The starting design was a 72-residue minibinder against a Rieske 2Fe-2S domain-containing protein from Tenacibaculum. All structures and binding effects described here came from computation, and none was measured.

Target sequence: MNAIIDLSLPEFSGLLVPGGESQNVIQGRNVFIFRTGASGYRAFDQQCPEQNCSSLMTFNGVEISCPCDDKKYNYLSGGAPLDGKGCNALLYFVTPISNNQLRISR

Starting binder sequence: NEYHHSREMRRGIRRENERDFRDNKPELRKLQQRERELQQQQGQGARQQLQDVQYEIRSVQRLLRDRRRRLA

Predicted starting complex, target first:
């Protein structure tokens, strides 16, 4: 993945506020994007990391969950599983390019 | 592999969390000052802006609370 996103577009309006989030299709992947601070962002693939799941992971305002195995992931710790075992949620690198543009890469 | 983090990557994540925590505190203070100013104004526009600011305050407070509960 190597994509540039324009935060001024309406599909990213959830990222206008620190603590907000967005769910987007980026280069064929379903991606969570979180605004973790005034200049901070985190992005994760929505596919369950431990198994192929026909449903995407969900976010309830607190944690990311896989509906197939009920594993939960911490978006503030780089996607670490809450039970401390196994894979993290797949993390994408987020690099600011300008005031309105981020690069999402892996 | 890509589902696991190296020690260096984990340190980078922690540094980003510390930066965000430092930045979120003054952001909250600015929003609370803006809230106080709007509470002293009248009219439909000021009421809508107040609701927006109060939503933003709760959002930043949630981030600060979550950081304190989870040492990432």
């Amino acid at each position: 993945m190597n994509a540039i996103i324009d935060l001024s577009l309406p599909e990213f309006s959830g990222l206008l506020v620190p603590g907000g989030e967005s769910q987007n299709v980026i280069q064929g992947r379903n991606v969570f994007i979180f605004r973790t601070g005034a200049s901070g962002y985190r992005a994760f693939d929505q596919q369950c990391p431990e198994q192929n799941c026909s449903s995407l992971m969900t976010f309830n305002g607190v944690e990311i969950s896989c509906p197939c195995d009920d594993k939960k992931y911490n978006y503030l710790s780089g996607g670490a599983p809450l039970d401390g075992k196994g894979c993290n949620a797949l993390l994408y690198f987020v690099t600011p390019i300008s005031n309105n543009q981020l690069r999402i890469s892996r | 592999n890509e589902y696991h983090h190296s020690r260096e990557m984990r340190r980078g994540i922690r540094r980003e969390n510390e930066r965000d925590f430092r930045d979120n505190k003054p952001e909250l203070r600015k929003l609370q000052q803006r809230e106080r100013e709007l509470q002293q104004q009248q009219g439909q526009g000021a009421r809508q802006q107040l609701q927006d600011v109060q939503y933003e305050i709760r959002s930043v407070q949630r981030l600060l609370r979550d950081r304190r509960r989870r040492l990432a």

The binder met the target with an N-terminal loop and two helices. The loop, from Glu2 to His5, lay against target Cys87, Asn88 and Leu90. Along the first helix, Met9 touched target Phe93, Glu16 and Asn17 engaged target Arg42, and Asp20 and Asn24 hydrogen-bonded to target Thr36. The second helix placed Leu63 against target Pro18, Gly19 and Thr36.

Each candidate was made from, and compared with, the best design so far, called the reference. Residues belong to the binder unless marked as the target's.

## Candidate 1: Ile13Glu

Ile13, in the first helix, rested against target Ser77 and Gly78 while its backbone hydrogen-bonded to target Arg42. With glutamate there, computed binding fell sharply, and the starting design remained the reference. The binder could no longer be placed reliably, perhaps because partly burying a charge in this spot was too costly.

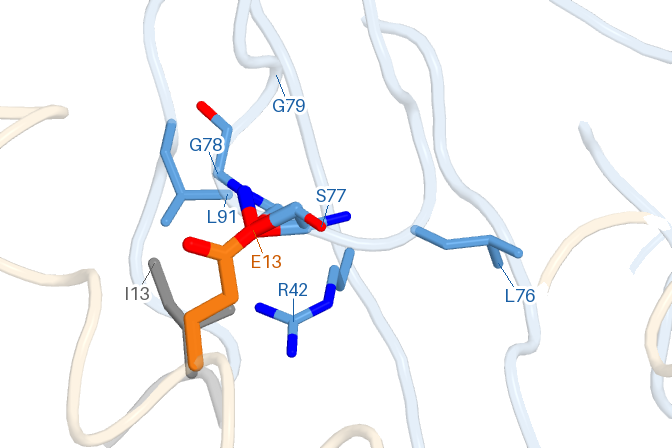
Ile13Glu, with the old side chain gray, the new one orange, and target residues including Arg42, Ser77 and Gly78 blue. Here and below, any dashes link polar atoms that lie close in one sampled model; some don't hold up in repeat predictions, and the text doesn't count them.

## Candidate 2: Asp66Gly/Arg67Tyr

In the second helix, Asp66 grazed target Tyr75 and Leu76, and Arg67 grazed the same leucine. The double replacement came out ahead in the prediction and became the reference. Tyr67 lay against target Leu76 and hydrogen-bonded to the backbone of target Thr36, while Gly66 made little contact. Either the new contacts or the removal of charges beside a hydrophobic patch could have helped.

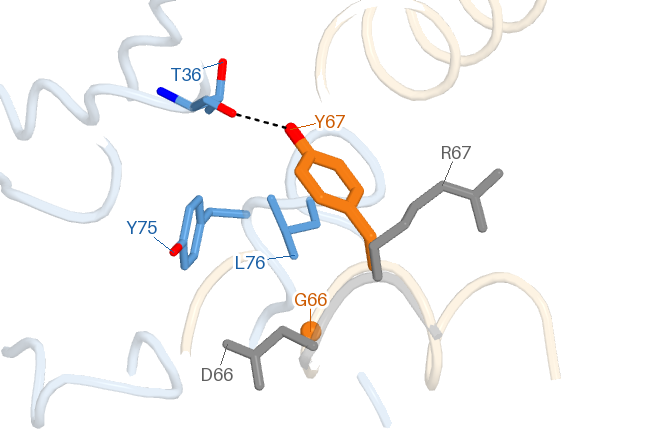
Asp66Gly/Arg67Tyr beside target Thr36, Tyr75 and Leu76.

## Candidate 3: Asp52Gln/Ser59Leu

Earlier in that helix, Asp52 had no consistent partner, and Ser59 hydrogen-bonded to the backbone of target Pro18. The modelled interaction got stronger, and both replacements were carried forward. Gln52 stayed unengaged, Leu59 covered target Gly19, and Arg62 settled against target Gly61. Glycine leaves backbone exposed that a leucine can cover, a plausible benefit, although Ser59Leu was never tested alone.

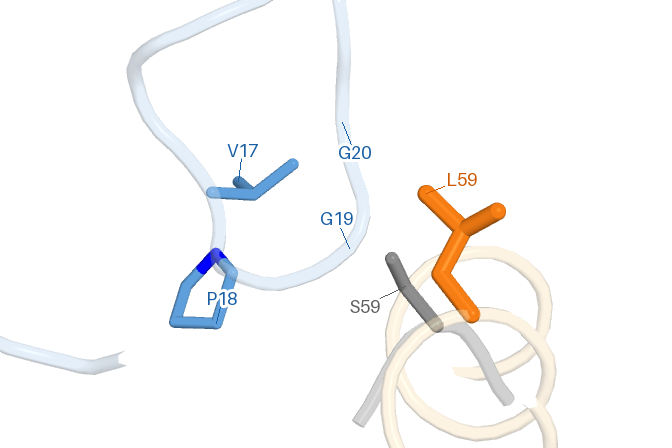
Ser59Leu with target Val17, Pro18, Gly19 and Gly20.

## Candidate 4: Glu2Pro

Glu2, in the loop, touched target Leu90 and formed a salt bridge with target Arg106. Proline left computed binding about level and was not kept. It preserved the leucine contact without the salt bridge, suggesting that this charge pair near the chain's end contributed little.

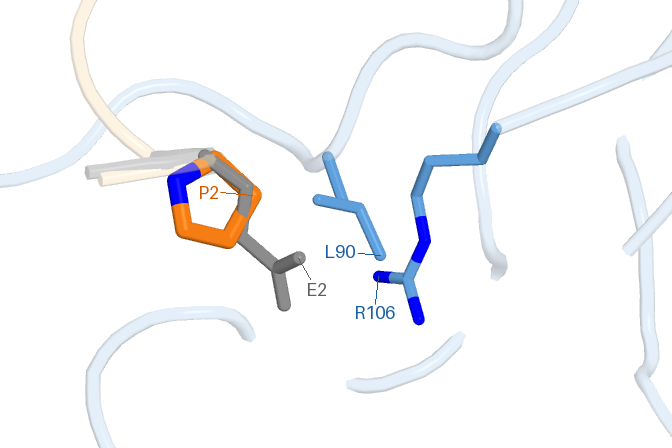
Glu2Pro beside target Leu90 and Arg106.

## Candidate 5: Arg62Leu/Leu63Ile

On the second helix, Arg62 leaned on target Gly61 and hydrogen-bonded to its backbone, while Leu63 touched target Gly19, Thr36 and Leu76. The prediction was a near tie, so the reference stood. Leu62 lost the hydrogen bond, but Ile63 kept its predecessor's partners and added target Pro18. Asn24 also gained contacts with target Pro18 and Ala38. The changes may have offset each other, or each may have mattered little.

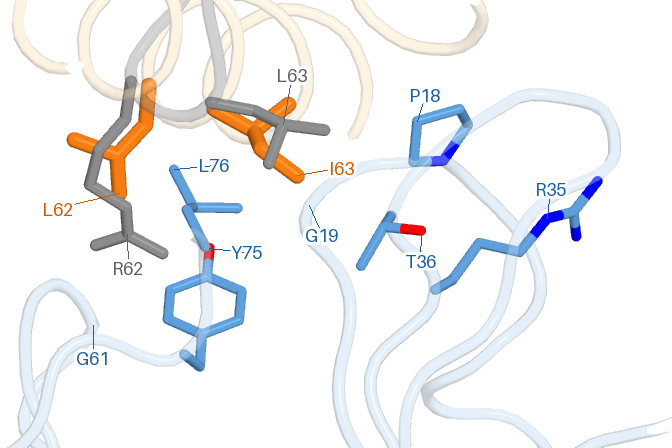
Arg62Leu/Leu63Ile with target Pro18, Gly19, Thr36, Gly61 and Leu76.

## Candidate 6: Arg62Gln

This time Arg62, the partner of target Gly61, was replaced alone. The modelled interaction hardly changed, and arginine stayed. Gln62 kept the hydrogen bond to the target backbone with less packing, so a positive charge appeared unnecessary here.

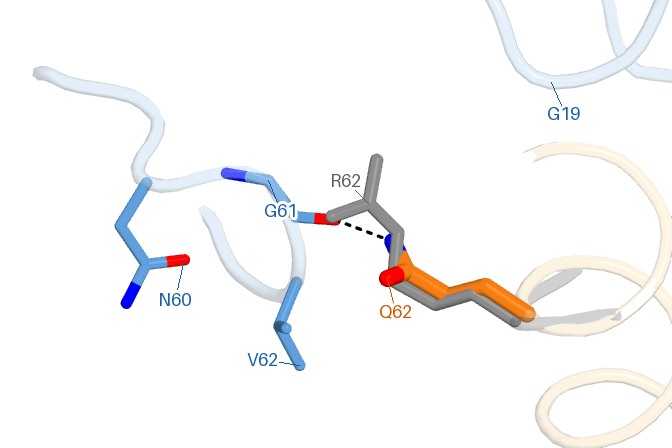
Arg62Gln near target Asn60, Gly61 and Val62.

## Candidate 7: His5Asn

In the loop, His5 hydrogen-bonded to target Asn88 and the backbone of target Gly78, and nestled against target Asn88 and Leu91. Computed binding went down with asparagine, which was dropped. Asn5 kept only the hydrogen bond to target Asn88. Tyr3 lost its bonds to that residue and Glu2 left target Leu90, although Met9 reached target Leu91. The histidine ring probably helped seat the whole loop.

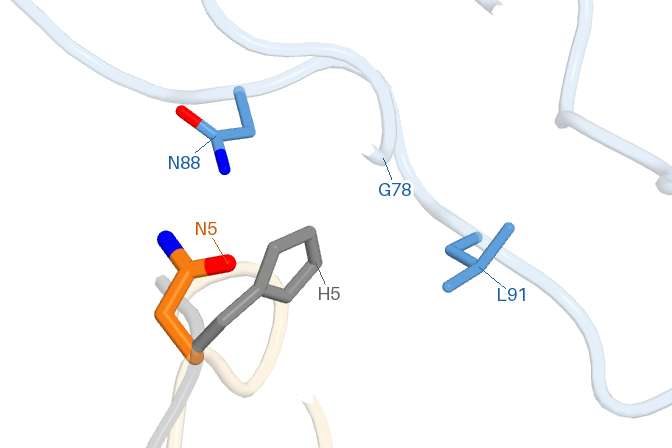
His5Asn among target Gly78, Asn88 and Leu91.

## Candidate 8: Glu2Asp

This replacement shortened the acidic side chain that reached target Leu90 and Arg106. It finished about even in the prediction and was not adopted. Asp2 lay against target Arg106 and kept the salt bridge but lost the leucine contact, which therefore also seemed dispensable.

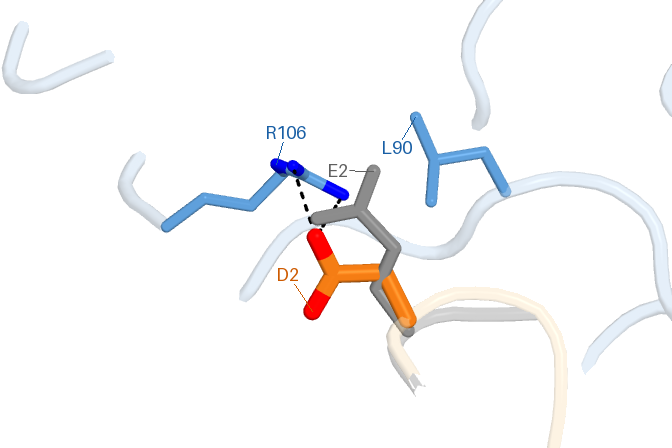
Glu2Asp with target Leu90 and Arg106.

## Candidate 9: Arg62Lys

Lysine preserved the charge of Arg62 at its contact with target Gly61. Computed binding held roughly steady, leaving the reference unchanged. Like glutamine, Lys62 hydrogen-bonded to that glycine's backbone without the packing, consistent with a tolerant position.

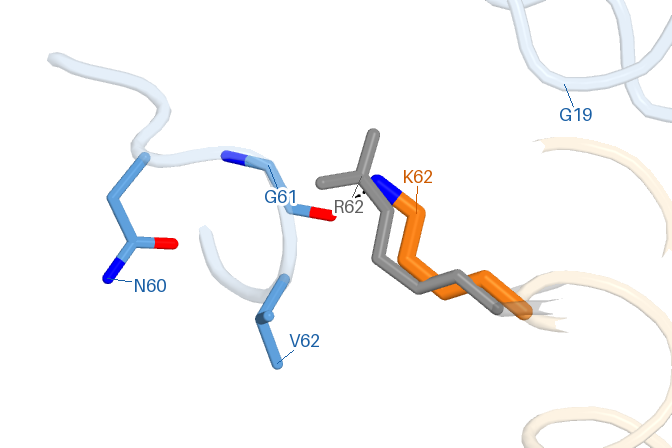
Arg62Lys near target Asn60, Gly61 and Val62.

## Candidate 10: His4Met

The loop residue His4 rested on target Cys87. With methionine the modelled interaction got weaker, so histidine was retained. Met4 found no lasting partner, and the distant Arg70 lost a hydrogen bond to target Ser77. A flexible chain may have been a poor substitute for a compact, flat ring.

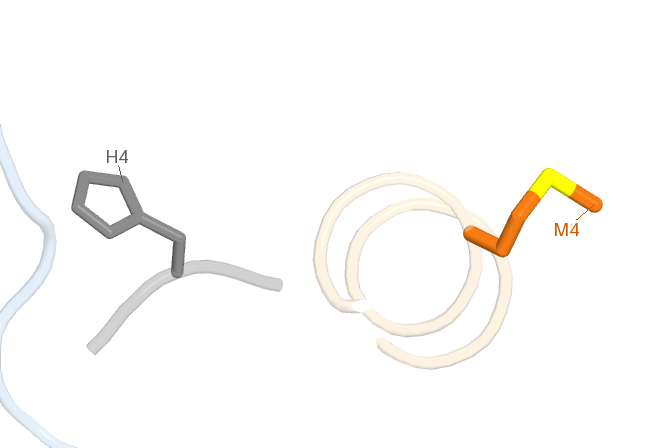
His4Met, with the old binder laid onto the new pose and no target residue near enough to draw.

## Candidate 11: Tyr67Thr

Tyr67, on the second helix, touched target Leu76 and hydrogen-bonded to the backbone of target Thr36. Computed binding went up with threonine, making this the new reference. Thr67 only brushed target Leu76. Elsewhere, hydrogen bonds appeared from Ile13 to target Arg42 and from Asn24 to target Ala38, while Tyr3 lost a bond to target Asn88 and Ile13 left target Gly78. The local contacts did not explain the gain, though a smaller residue may have let the helices settle differently.

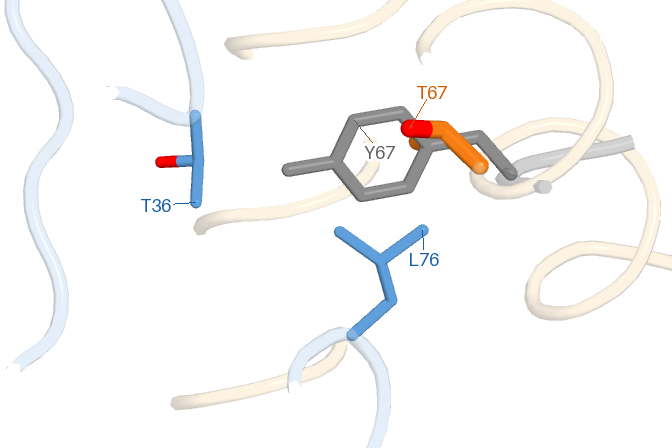
Tyr67Thr beside target Thr36 and Leu76.

## Candidate 12: Tyr3Phe/Ile13Ser

Tyr3 lay against target Pro49, Cys87 and Leu90 and shared a backbone hydrogen bond with target Asn88, while Ile13 engaged target Arg42 and Ser77. The pair came out far behind in the prediction and was discarded. Phe3 had no stable contact, Ser13 only skimmed the surface, and His5 lost hydrogen bonds to target Gly78 and Asn88. New contacts, including a salt bridge from Asp20 to target Arg42, did not compensate. Losing the tyrosine hydroxyl, the isoleucine's bulk or both may have unseated the loop.

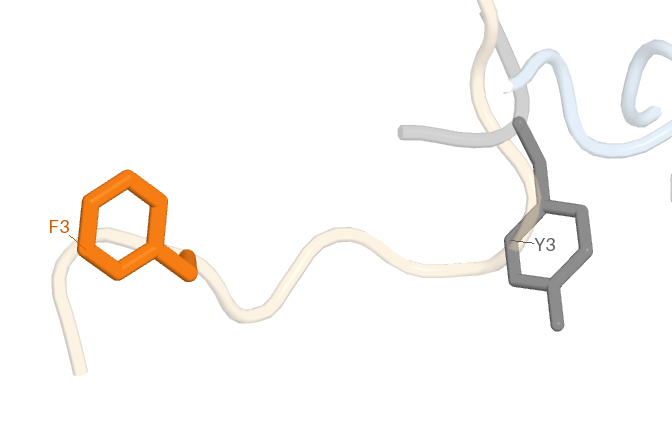
Tyr3Phe, with the old binder laid onto the new pose and no target residue within drawing range.

## Candidate 13: His4Asn/Leu63Gly

His4 touched target Cys87, and Leu63 sat among target Pro18, Gly19, Thr36 and Leu76. Replacing both made the modelled interaction much weaker, and neither was kept. No dependable bound arrangement emerged. Glycine would be expected to empty a hydrophobic contact and loosen the helix, but its effect could not be separated from the loop change.

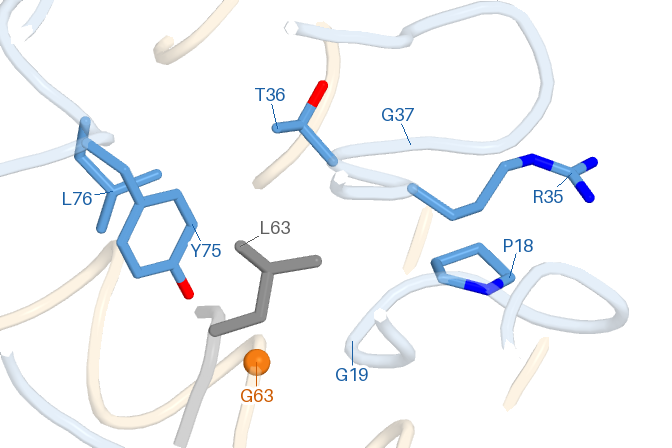
Leu63Gly with target Pro18, Gly19, Thr36 and Leu76.

## Candidate 14: Glu16Ile/Asp20Tyr

On the first helix, Glu16 formed a salt bridge with target Arg42, while Asp20 hydrogen-bonded to target Thr36 and lay close against target Gly37. Computed binding dropped steeply, so the reference stood. The binder's position was too uncertain to assign contacts. Isoleucine could not form the salt bridge, and tyrosine may have crowded the target backbone, so either could have been responsible.

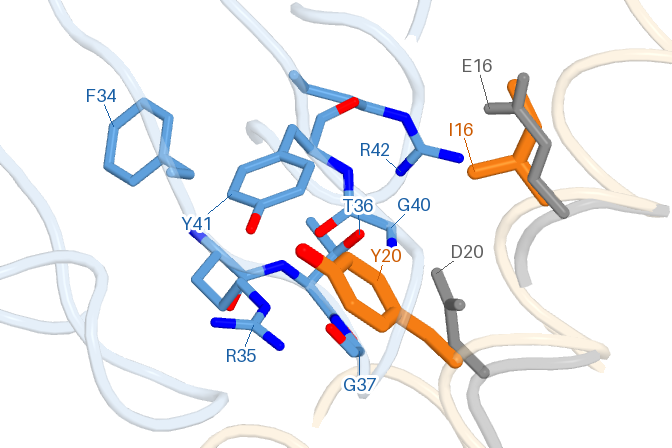
Glu16Ile/Asp20Tyr laid onto the earlier design's pose, near target Thr36, Gly37 and Arg42.

## Candidate 15: Asp20Asn/Glu27Val

Asp20 met target Thr36 and Gly37, and Glu27, farther along the helix, touched target Ala38. This candidate roughly matched the reference in the prediction and was not carried forward. Asn20 kept the old contacts and added a hydrogen bond to the backbone of target Thr36. Val27 reached target Pro18 as Val60 left it. Size and hydrogen bonding seemed more important than charge at position 20.

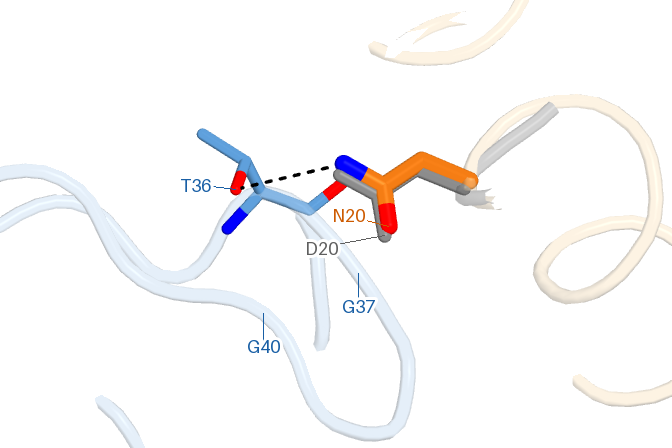
Asp20Asn beside target Thr36, Gly37 and Gly40.

## Candidate 16: Glu2Pro

Proline was tried again, now alongside Thr67, with Glu2 still contacting target Leu90 and Arg106. The modelled interaction was essentially unchanged, and glutamate stayed. Pro2 kept only the leucine contact, and His4 slipped off target Cys87. That contact alone therefore probably did not explain the earlier cost of His4Met.

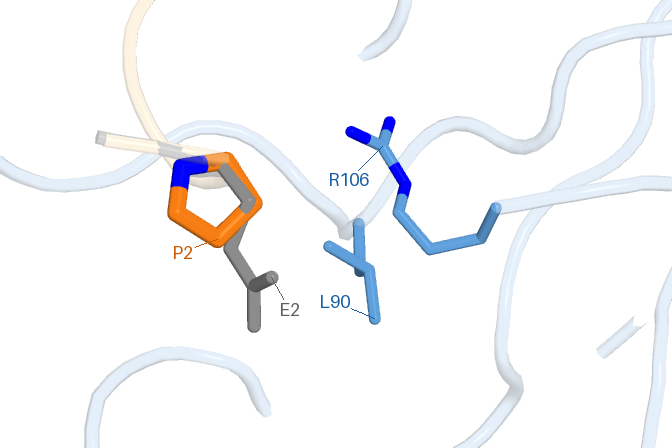
Glu2Pro near target Leu90 and Arg106.

## Candidate 17: Asn17Ser

From the first helix, Asn17 hydrogen-bonded to both target Arg42 and the backbone of target Leu76. Serine came out behind in the prediction and was set aside. It kept only the bond to the leucine's backbone. Tyr3 and Ile13 gained contacts, while Asn24 and Arg70 lost some. The short hydroxyl side chain apparently could not bridge the partners that the amide had joined.

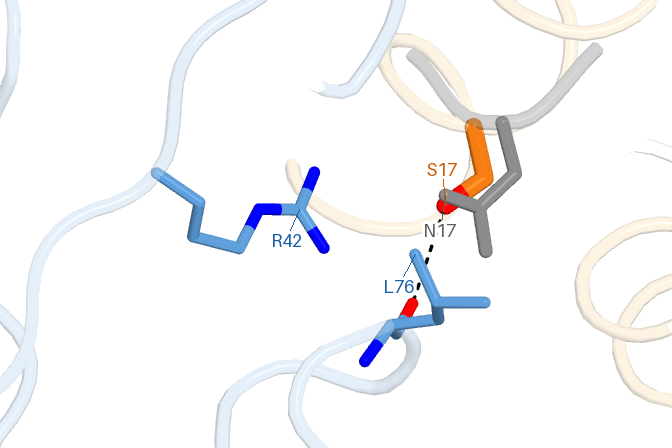
Asn17Ser with target Arg42 and Leu76.

## Candidate 18: His4Trp/Asp20His

Larger side chains replaced His4, at target Cys87, and Asp20, at target Thr36 and Gly37. Computed binding went down a long way, and the reference was retained. His20 kept its partners and added target Gly40, but Trp4 only grazed target Leu90 and Leu91. Tyr3 lost target Pro49 and Cys87, and Glu2 lost target Leu90. This suggested a displaced loop, although neither replacement was tested alone.

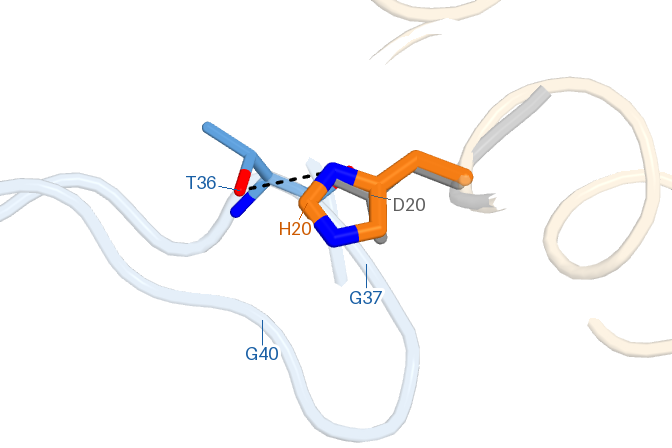
Asp20His beside target Thr36, Gly37 and Gly40.

## The resulting design and the target's preferences

Candidate 11 was the best overall. It differed from the start by Asp52Gln/Ser59Leu/Asp66Gly/Arg67Thr, all in the second helix, and came out far ahead of it in the prediction, with a confidently modelled interface.

Final binder sequence: NEYHHSREMRRGIRRENERDFRDNKPELRKLQQRERELQQQQGQGARQQLQQVQYEIRLVQRLLRGTRRRLA

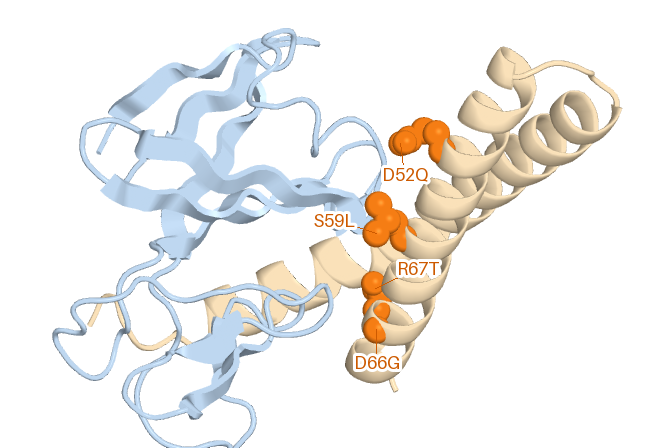
The final complex, with the target pale blue, the binder pale orange and side chains that differ from the start as orange spheres.

The predictions favored keeping Tyr3, His4 and His5 against the target loop around Cys87 and Asn88. On the first helix they favored nonpolar Ile13 beside target Ser77 and the Asn17 amide between target Arg42 and Leu76. Single replacements supported the choices at positions 4, 5, 13 and 17. The case for Tyr3, acidic Glu16, a compact hydrogen-bonding residue at 20 and leucine or isoleucine at 63 rested on paired replacements and was less certain.

On the second helix, the favored combination placed leucine over target Gly19 and small, uncharged residues at 66 and 67, near target Leu76. Positions 2 and 62 accepted several side chains without predicted gain. The changes to avoid, on this computed evidence, were an acidic residue at 13, a shorter one at 17 and loss of either loop histidine, and more tentatively a bulky ring at 20 or glycine at 63.